Designing a nanobody against Schistosoma threonine-tRNA ligase

The target is threonine-tRNA ligase from Schistosoma: ASNHQCGLAVALNEKSLPPPPEFIKHREELWNKLKREYDGFVASQPRSPVQITLPDGTIVDGKAWETTPMEVAKNISKTLAEHAVIAKVNGELWDLLRPFEKNSSLEIYNFDHKDGRLFSV

The starting nanobody, numbered sequentially like the target, is: QVQLVESGGGLVQPGGSLRLSCAASGSSFSFGTMGWYRQAPGEQRESVASMSFNGTTNYADSVKGRFTISRDNAKNTVALQMNSLKPEDTAVYYCHARRSLGRLRFHYWGQGTQVTVSS

Structure prediction before any mutation:
């Protein structure tokens, strides 16, 4: 059957394609649920003032549950933001899109060394 | 990698004068506010004087009429002329610069320079 303007045949073939394995669909559904719950929790938190300390001693005034390491990186330089892979917040590994919760130290690492080391910029 | 470097601190007798200077390096941008803070042992750091890019000044009440802040926007420098110094002016003086960038506010601090007013 023609695939193009006999879209019924193409649609039936795509409809008959095996669905993703059930454990993959279940994991996606669970992830989406947990993400919605986390986003709701974050949205409900007060946006209290926080101070973010950078390695050179620079202090950034931000808001708890709002300001993220990625936002700080973007305001330092486009290059840092484009190459950043992970942060450390108060010494703990921290996702770049996860907002600060309290006064924190921040290191931002990019992975641009050929030896594979992470380092702050 | 902004660096603020202070100079001009030292020991001076009461009634004397000192001039503090601070130069900012490593910046391709101008600061909205530059100024001076001080901290005596056991005290909180307090604002002494500040000047906006447009020339608006603010002084702590305890230093008005005795201290004069000035700034050279082209050189990214700020200075504090301190006259009629008193023992209570003894403190570490810190250069401060502030930049607002989007909704974030960045504060840069120098390492501090000691000012001691003693006979």
């Amino acid at each position: 059957a023609s695939n193009h303007q006999c879209g019924l045949a193409v649609a039936l073939n795509e409809k008959s394609l095996p669905p993703p394995p059930e454990f993959i669909k279940h994991r996606e559904e669970l992830w989406n649920k947990l993400k919605r719950e986390y986003d709701g929790f974050v949205a409900s938190q007060p946006r209290s003032p926080v101070q973010i300390t950078l390695p050179d001693g620079t202090i950034v005034d931000g808001k708890a549950w709002e300001t993220t390491p990625m936002e700080v990186a973007k305001n330092i330089s486009k290059t840092l933001a484009e190459h950043a892979v992970i942060a450390k917040v108060n010494g703990e590994l921290w996702d770049l899109l996860r907002p600060f919760e309290k006064n924190s130290s921040l290191e931002i690492y990019n992975f641009d060394h050929k030896d594979g080391r992470l380092f702050s910029v | 990698q902004v660096q603020l470097v202070e100079s001009g601190g030292g020991l001076v007798q009461p009634g004397g004068s000192l001039r503090l200077s601070c130069a900012a390096s490593g910046s391709s941008f101008s600061f909205g506010t530059m100024g001076w803070y001080r901290q005596a042992p056991g005290e909180q750091r307090e604002s002494v004087a500040s000047m906006s890019f447009n020339g608006t000044t603010n002084y702590a009440d305890s230093v008005k009429g005795r201290f004069t802040i000035s700034r050279d926007n082209a050189k990214n420098t700020v200075a504090l002329q301190m006259n009629s110094l008193k023992p209570e002016d003894t403190a570490v003086y810190y250069c401060h610069a502030r930049r607002s960038l989007g909704r974030l506010r960045f504060h840069y601090w120098g390492q501090g320079t000691q000012v001691t007013v003693s006979s």

All structures and binding effects here come from computation, not from measurement.

What happens if the first step makes two mutations, L101H and H107N, in the binder's CDR3 loop? Predicted affinity rises. His101 rests against target Asn75 as leucine did and adds a hydrogen bond. Asn107 keeps the old contacts with target Ile59 and Asp61 and adds a hydrogen bond to the Ile59 backbone, while binder Arg99 gains one to the Asn75 backbone. These bonds may explain the gain, though neither mutation can be credited alone. The pair becomes the baseline, the design that further mutations start from.

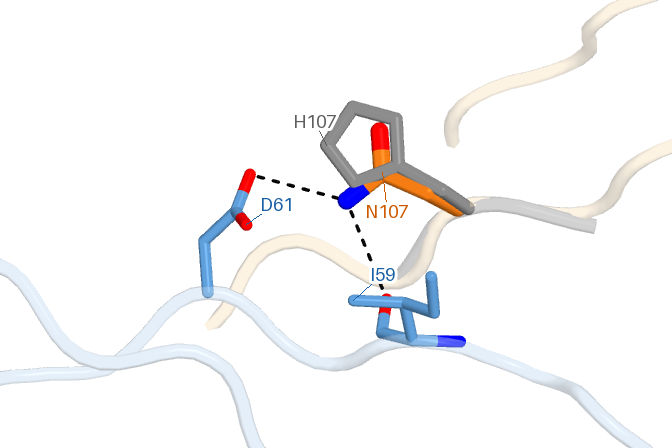
H107N beside target Ile59 and Asp61, with the old side chain gray, the new one orange and target residues blue. Throughout, dashed lines are the polar contacts of just the one model drawn; only those that persist from model to model count as bonds in the text.

What does G102A, one added methyl group in CDR3, do? It ranks worse. Glycine and alanine both only graze target Asn75, so the contacts do not explain the loss.

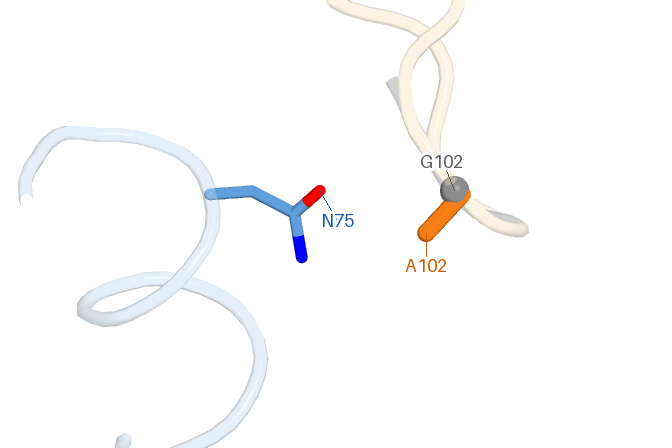
G102A beside target Asn75.

How about leucine there, G102L, with Y108S farther along the loop? The pair is computed to be unfavorable. Leu102 settles against target Asn75, while Ser108 trades tyrosine's packing on target Thr58 for a hydrogen bond. Losing either the ring or glycine's flexibility could outweigh the new contacts.

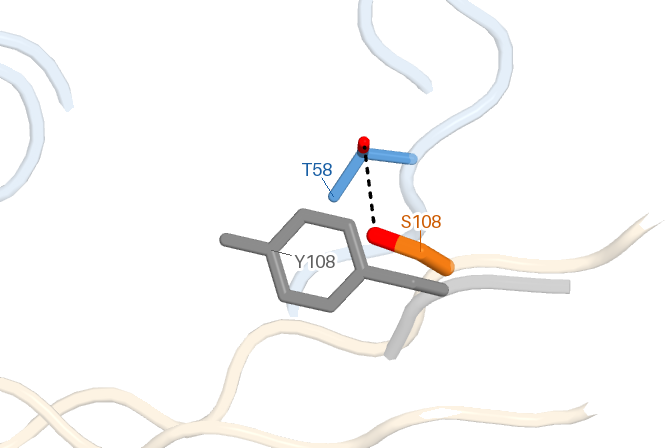
Y108S beside target Thr58.

What follows from L104K and F106S, in the middle of CDR3? Predicted affinity falls sharply. Leu104 lay against target Val60, Glu71, Val72 and Asn75, and Phe106 against Thr58, Val60, Asn75 and Ile76. The variant cannot be placed reliably, but a charge and a small hydroxyl plausibly suit this largely hydrophobic patch between strand and helix poorly.

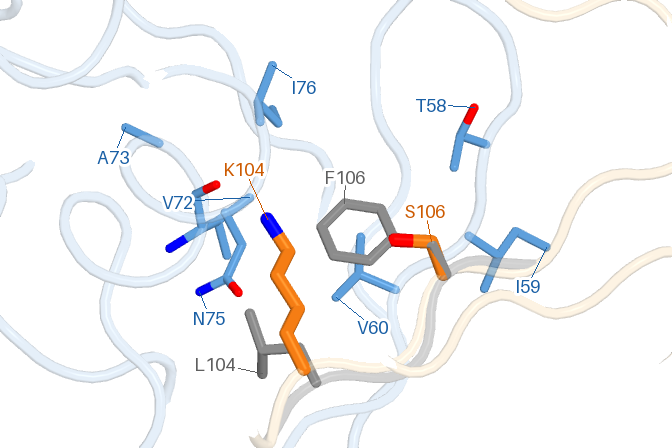
L104K and F106S laid onto the baseline pose, near target Val60, Val72, Asn75 and Ile76.

And N107L with Y108G, at the loop's end? This step ranks far worse, and its binding geometry is uncertain. Leucine cannot make asparagine's side-chain hydrogen bonds to target Ile59 and Asp61, and glycine has no side chain to lay on Thr58. Either loss could matter.

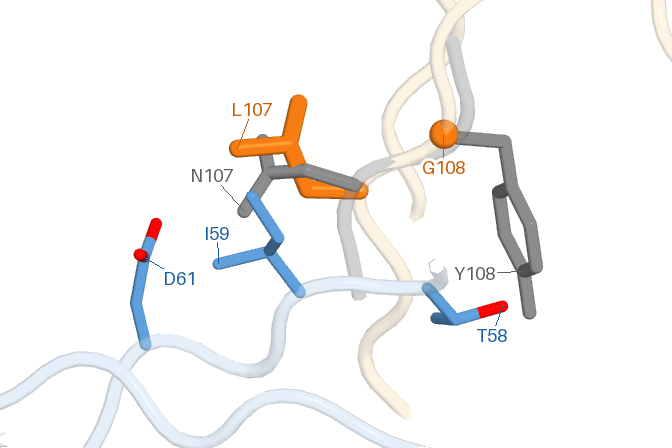
N107L and Y108G laid onto the baseline pose, near target Thr58, Ile59 and Asp61.

How does the binder fare with L104Y and N107H? They are expected to hurt badly, and no dependable model of the complex emerges. Tyrosine may be too bulky for leucine's place by target Val60 and Val72, while histidine undoes part of the first step.

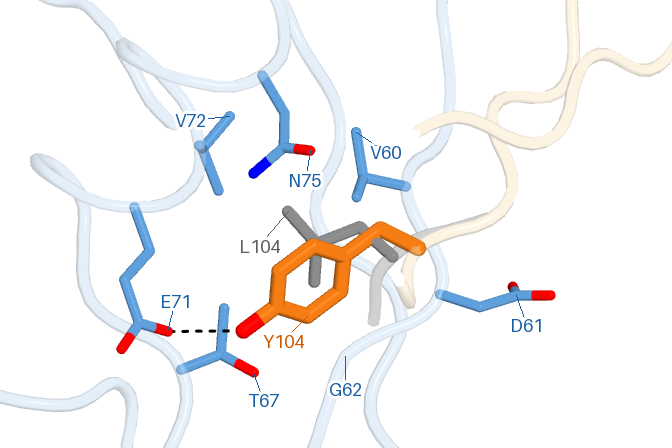
L104Y among target Val60, Glu71, Val72 and Asn75.

What if both aromatic residues near the loop's end change, through F106Y and Y108D? The result is predicted to be strongly deleterious. With no trustworthy structure, we can only suspect the hydroxyl added near hydrophobic target Val60 and Ile76, or the acid replacing the ring on Thr58.

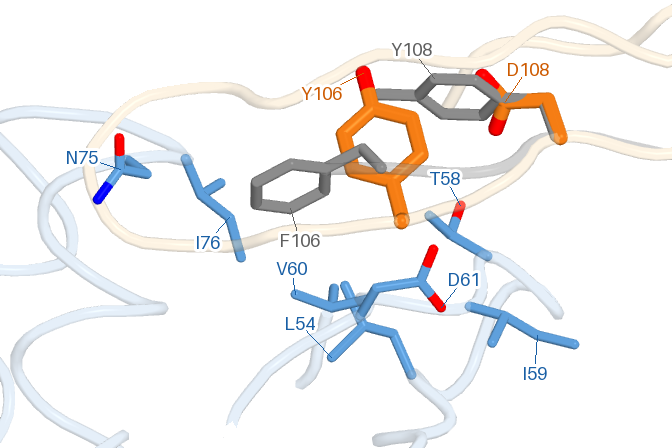
F106Y and Y108D laid onto the baseline pose, near target Thr58, Val60 and Ile76.

Where do L104T and N107R land? They rank far below the baseline, with the binder's placement unresolved. Threonine offers target Val60 and Val72 less hydrophobic surface than leucine, and arginine may be too long to reproduce asparagine's hydrogen bonds, even with acidic Asp61 nearby.

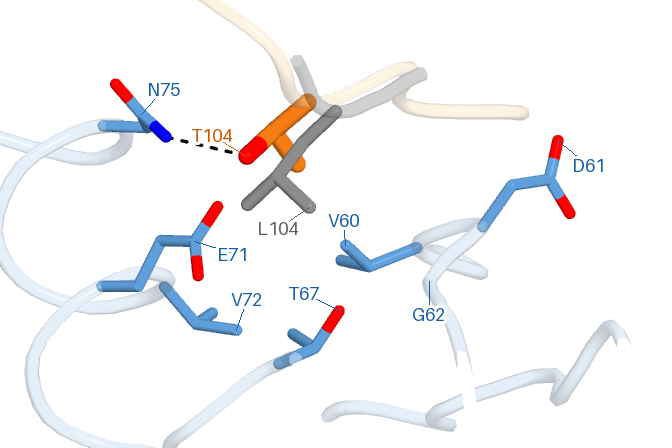
L104T among target Val60, Glu71, Val72 and Asn75.

What does Y108T do on its own? Predicted affinity falls steeply. Threonine forms a hydrogen bond with target Thr58 but gives up tyrosine's packing, which suggests that the broad ring is worth more here than a polar contact.

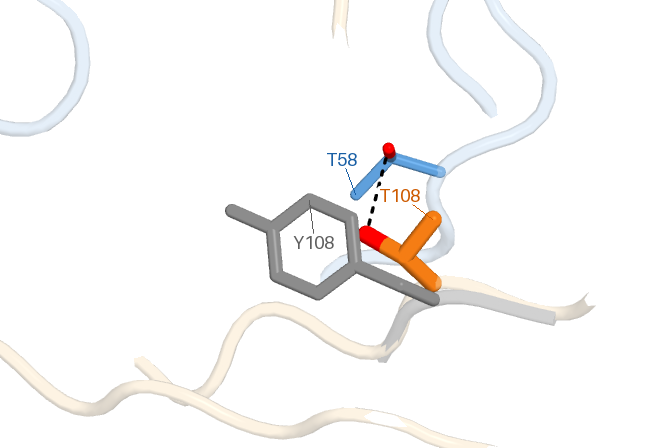
Y108T beside target Thr58.

What about R99M and N107V, at opposite ends of CDR3? Together they are computed to be highly unfavorable, and the complex cannot be modelled with confidence. Arg99 was hydrogen-bonded to the backbone of target Asn75, and Asn107 to Ile59 and Asp61. Nonpolar replacements presumably forfeit the bonds those side chains made.

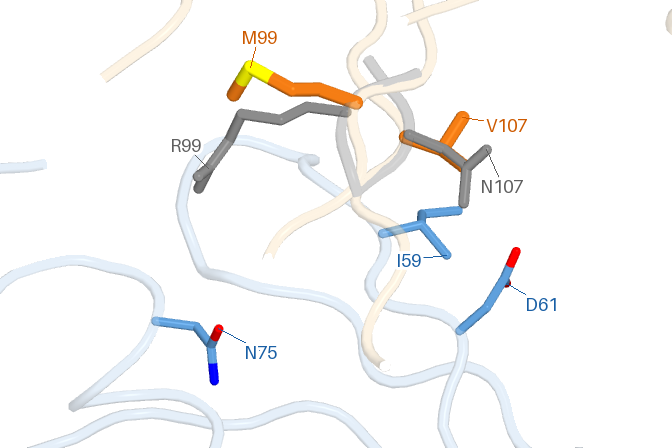
R99M and N107V with target Ile59, Asp61 and Asn75.

How does glutamine serve at the loop's end, in Y108Q? It ranks worse. Gln108 both touches target Thr58 and hydrogen-bonds to it, so no lost contact accounts for this. A flexible chain may simply pack less well than a flat ring.

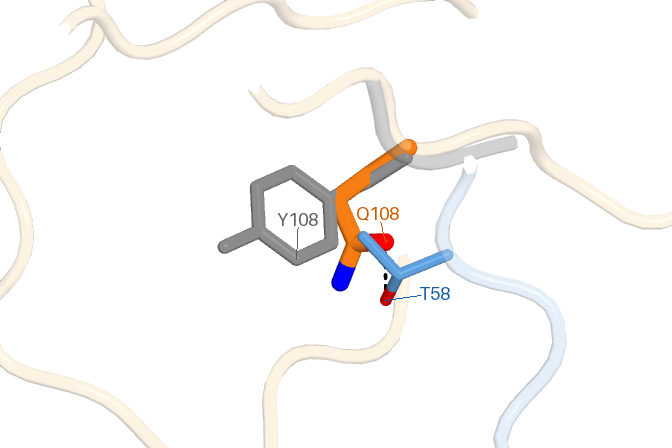
Y108Q beside target Thr58.

What comes of L104I with a charge reversal next door, R105E? This step is expected to hurt. Ile104 keeps most of leucine's target partners, exchanging Glu71 for Thr67. Glu105 retains the backbone hydrogen bond to target Asp61, but arginine's salt bridge gives way to two neighboring negative charges. Repulsion is a plausible cause, though isoleucine's shape may contribute.

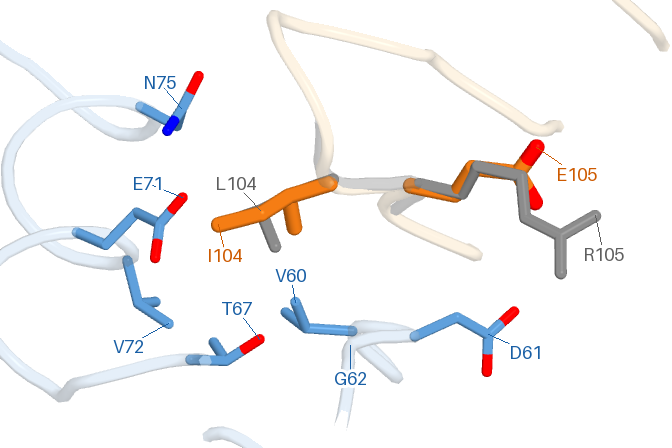
L104I and R105E with target Val60, Asp61, Thr67 and Glu71.

And if that arginine is cut back to a methyl group, with R105A? Predicted affinity rises. Ala105 loses the packing and salt bridge with target Asp61 but keeps the backbone hydrogen bond, and binder Arg98 now forms a salt bridge with Asp61. The small side chain seems to let another arginine take over. R105A joins the baseline.

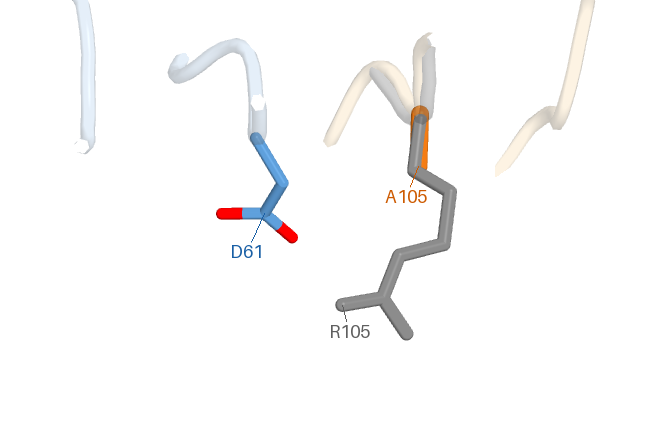
R105A beside target Asp61.

What does S28D do, over in CDR1? It is predicted to be neutral. Neither serine nor aspartate makes lasting contact with the target, and the baseline keeps Ser28.

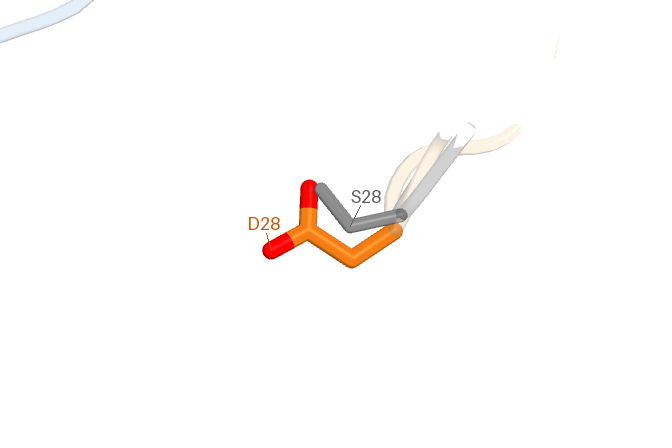
S28D, with no target residue close enough to draw.

What about F53S, which removes a ring from CDR2? The ranking hardly moves. This position also lies off the interface before and after, and the baseline stays as it is.

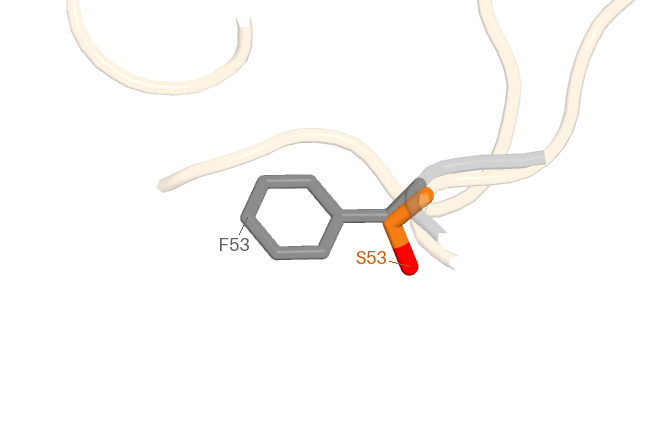
F53S, with no target residue close enough to draw.

What if F53S comes with H101V in CDR3? The combination is predicted to be beneficial. Ser53 still makes no lasting contact, while Val101 packs against target Asn75 without histidine's hydrogen bond. Since F53S alone is neutral, valine probably supplies the gain, although the contacts do not show why. Both mutations enter the baseline.

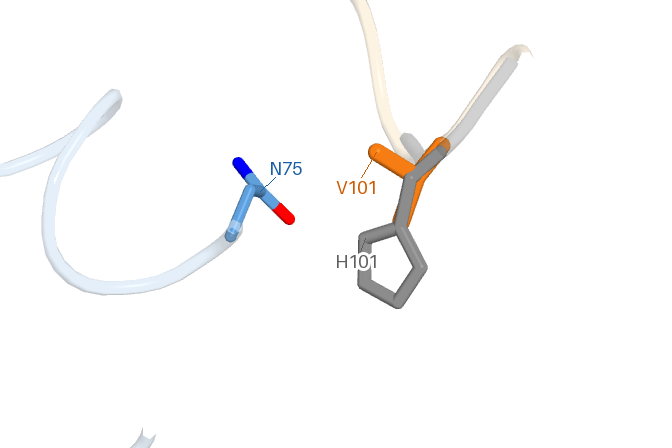
H101V beside target Asn75.

How do F106I and N107H fare in this CDR3? They rank far worse. Ile106 still meets target Val60, Asn75 and Ile76 but no longer reaches Thr58. His107 lacks asparagine's extra hydrogen bond to the Ile59 backbone, and binder Arg98 loses its salt bridge with target Asp61. Any of these losses may contribute.

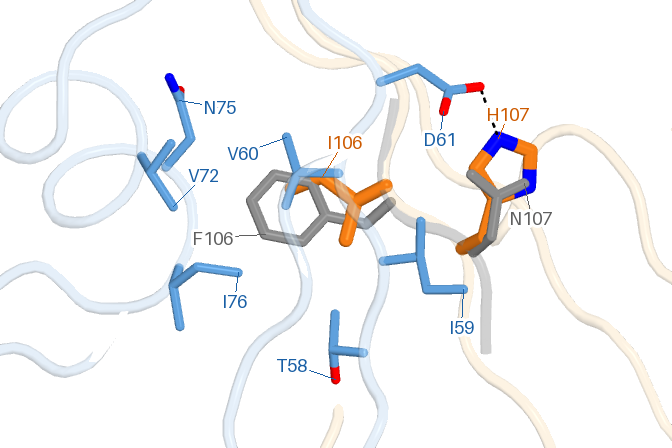
F106I and N107H with target Thr58, Ile59, Val60, Asp61, Asn75 and Ile76.

What happens when R103N removes a charge from the middle of CDR3? Predicted affinity falls a long way. Arg103 leaned on target Glu66 and formed salt bridges with Glu66 and Glu71. The variant has no reliable bound structure, but a short, neutral amide is unlikely to replace that pairing.

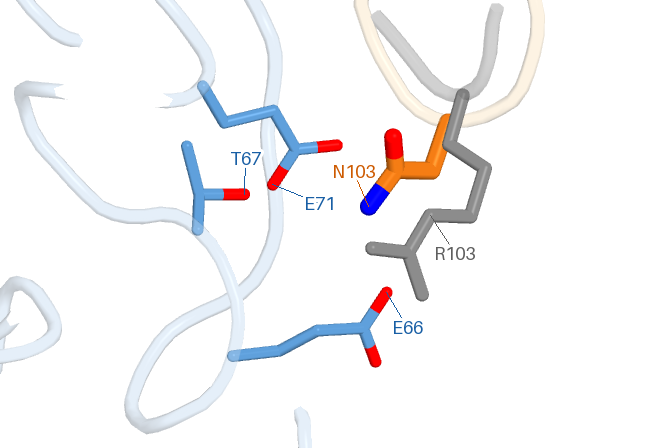
R103N laid onto the baseline pose, near target Glu66, Thr67 and Glu71.

The best design overall carries F53S, L101V, R105A and H107N. It ranks far better than the start, and its interface is predicted with confidence: QVQLVESGGGLVQPGGSLRLSCAASGSSFSFGTMGWYRQAPGEQRESVASMSSNGTTNYADSVKGRFTISRDNAKNTVALQMNSLKPEDTAVYYCHARRSVGRLAFNYWGQGTQVTVSS

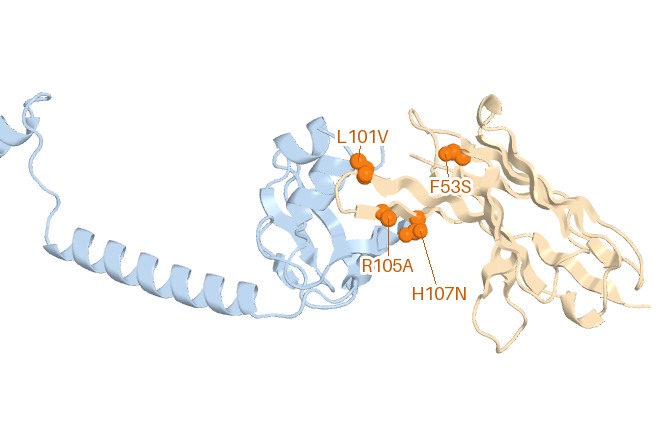
The final complex, with the target pale blue, the binder pale orange and the side chains that differ from the start as orange spheres.

So what does this target want from a binder? The predictions favor a CDR3 that pairs its backbone, at positions 105 and 107, with the target strand at Asp61 and Ile59, and covers the adjoining hydrophobic patch with Leu104 and Phe106. They favor a short amide at 107 that can hydrogen-bond to both strand residues. Positions 104, 106 and 107 change only in paired mutations, so their individual preferences remain inferences.

Around that core, the predictions favor Arg103 facing target Glu66 and Glu71, the Tyr108 ring on target Thr58, glycine at 102 and a compact valine at 101 against target Asn75, whose backbone bonds to binder Arg99. Alanine at 105 appears to leave target Asp61 to binder Arg98. They disfavor polar or charged residues on the hydrophobic patch, an acid beside target Asp61, loss of the charge at 103, and trading the ring at 108 for a hydrogen bond.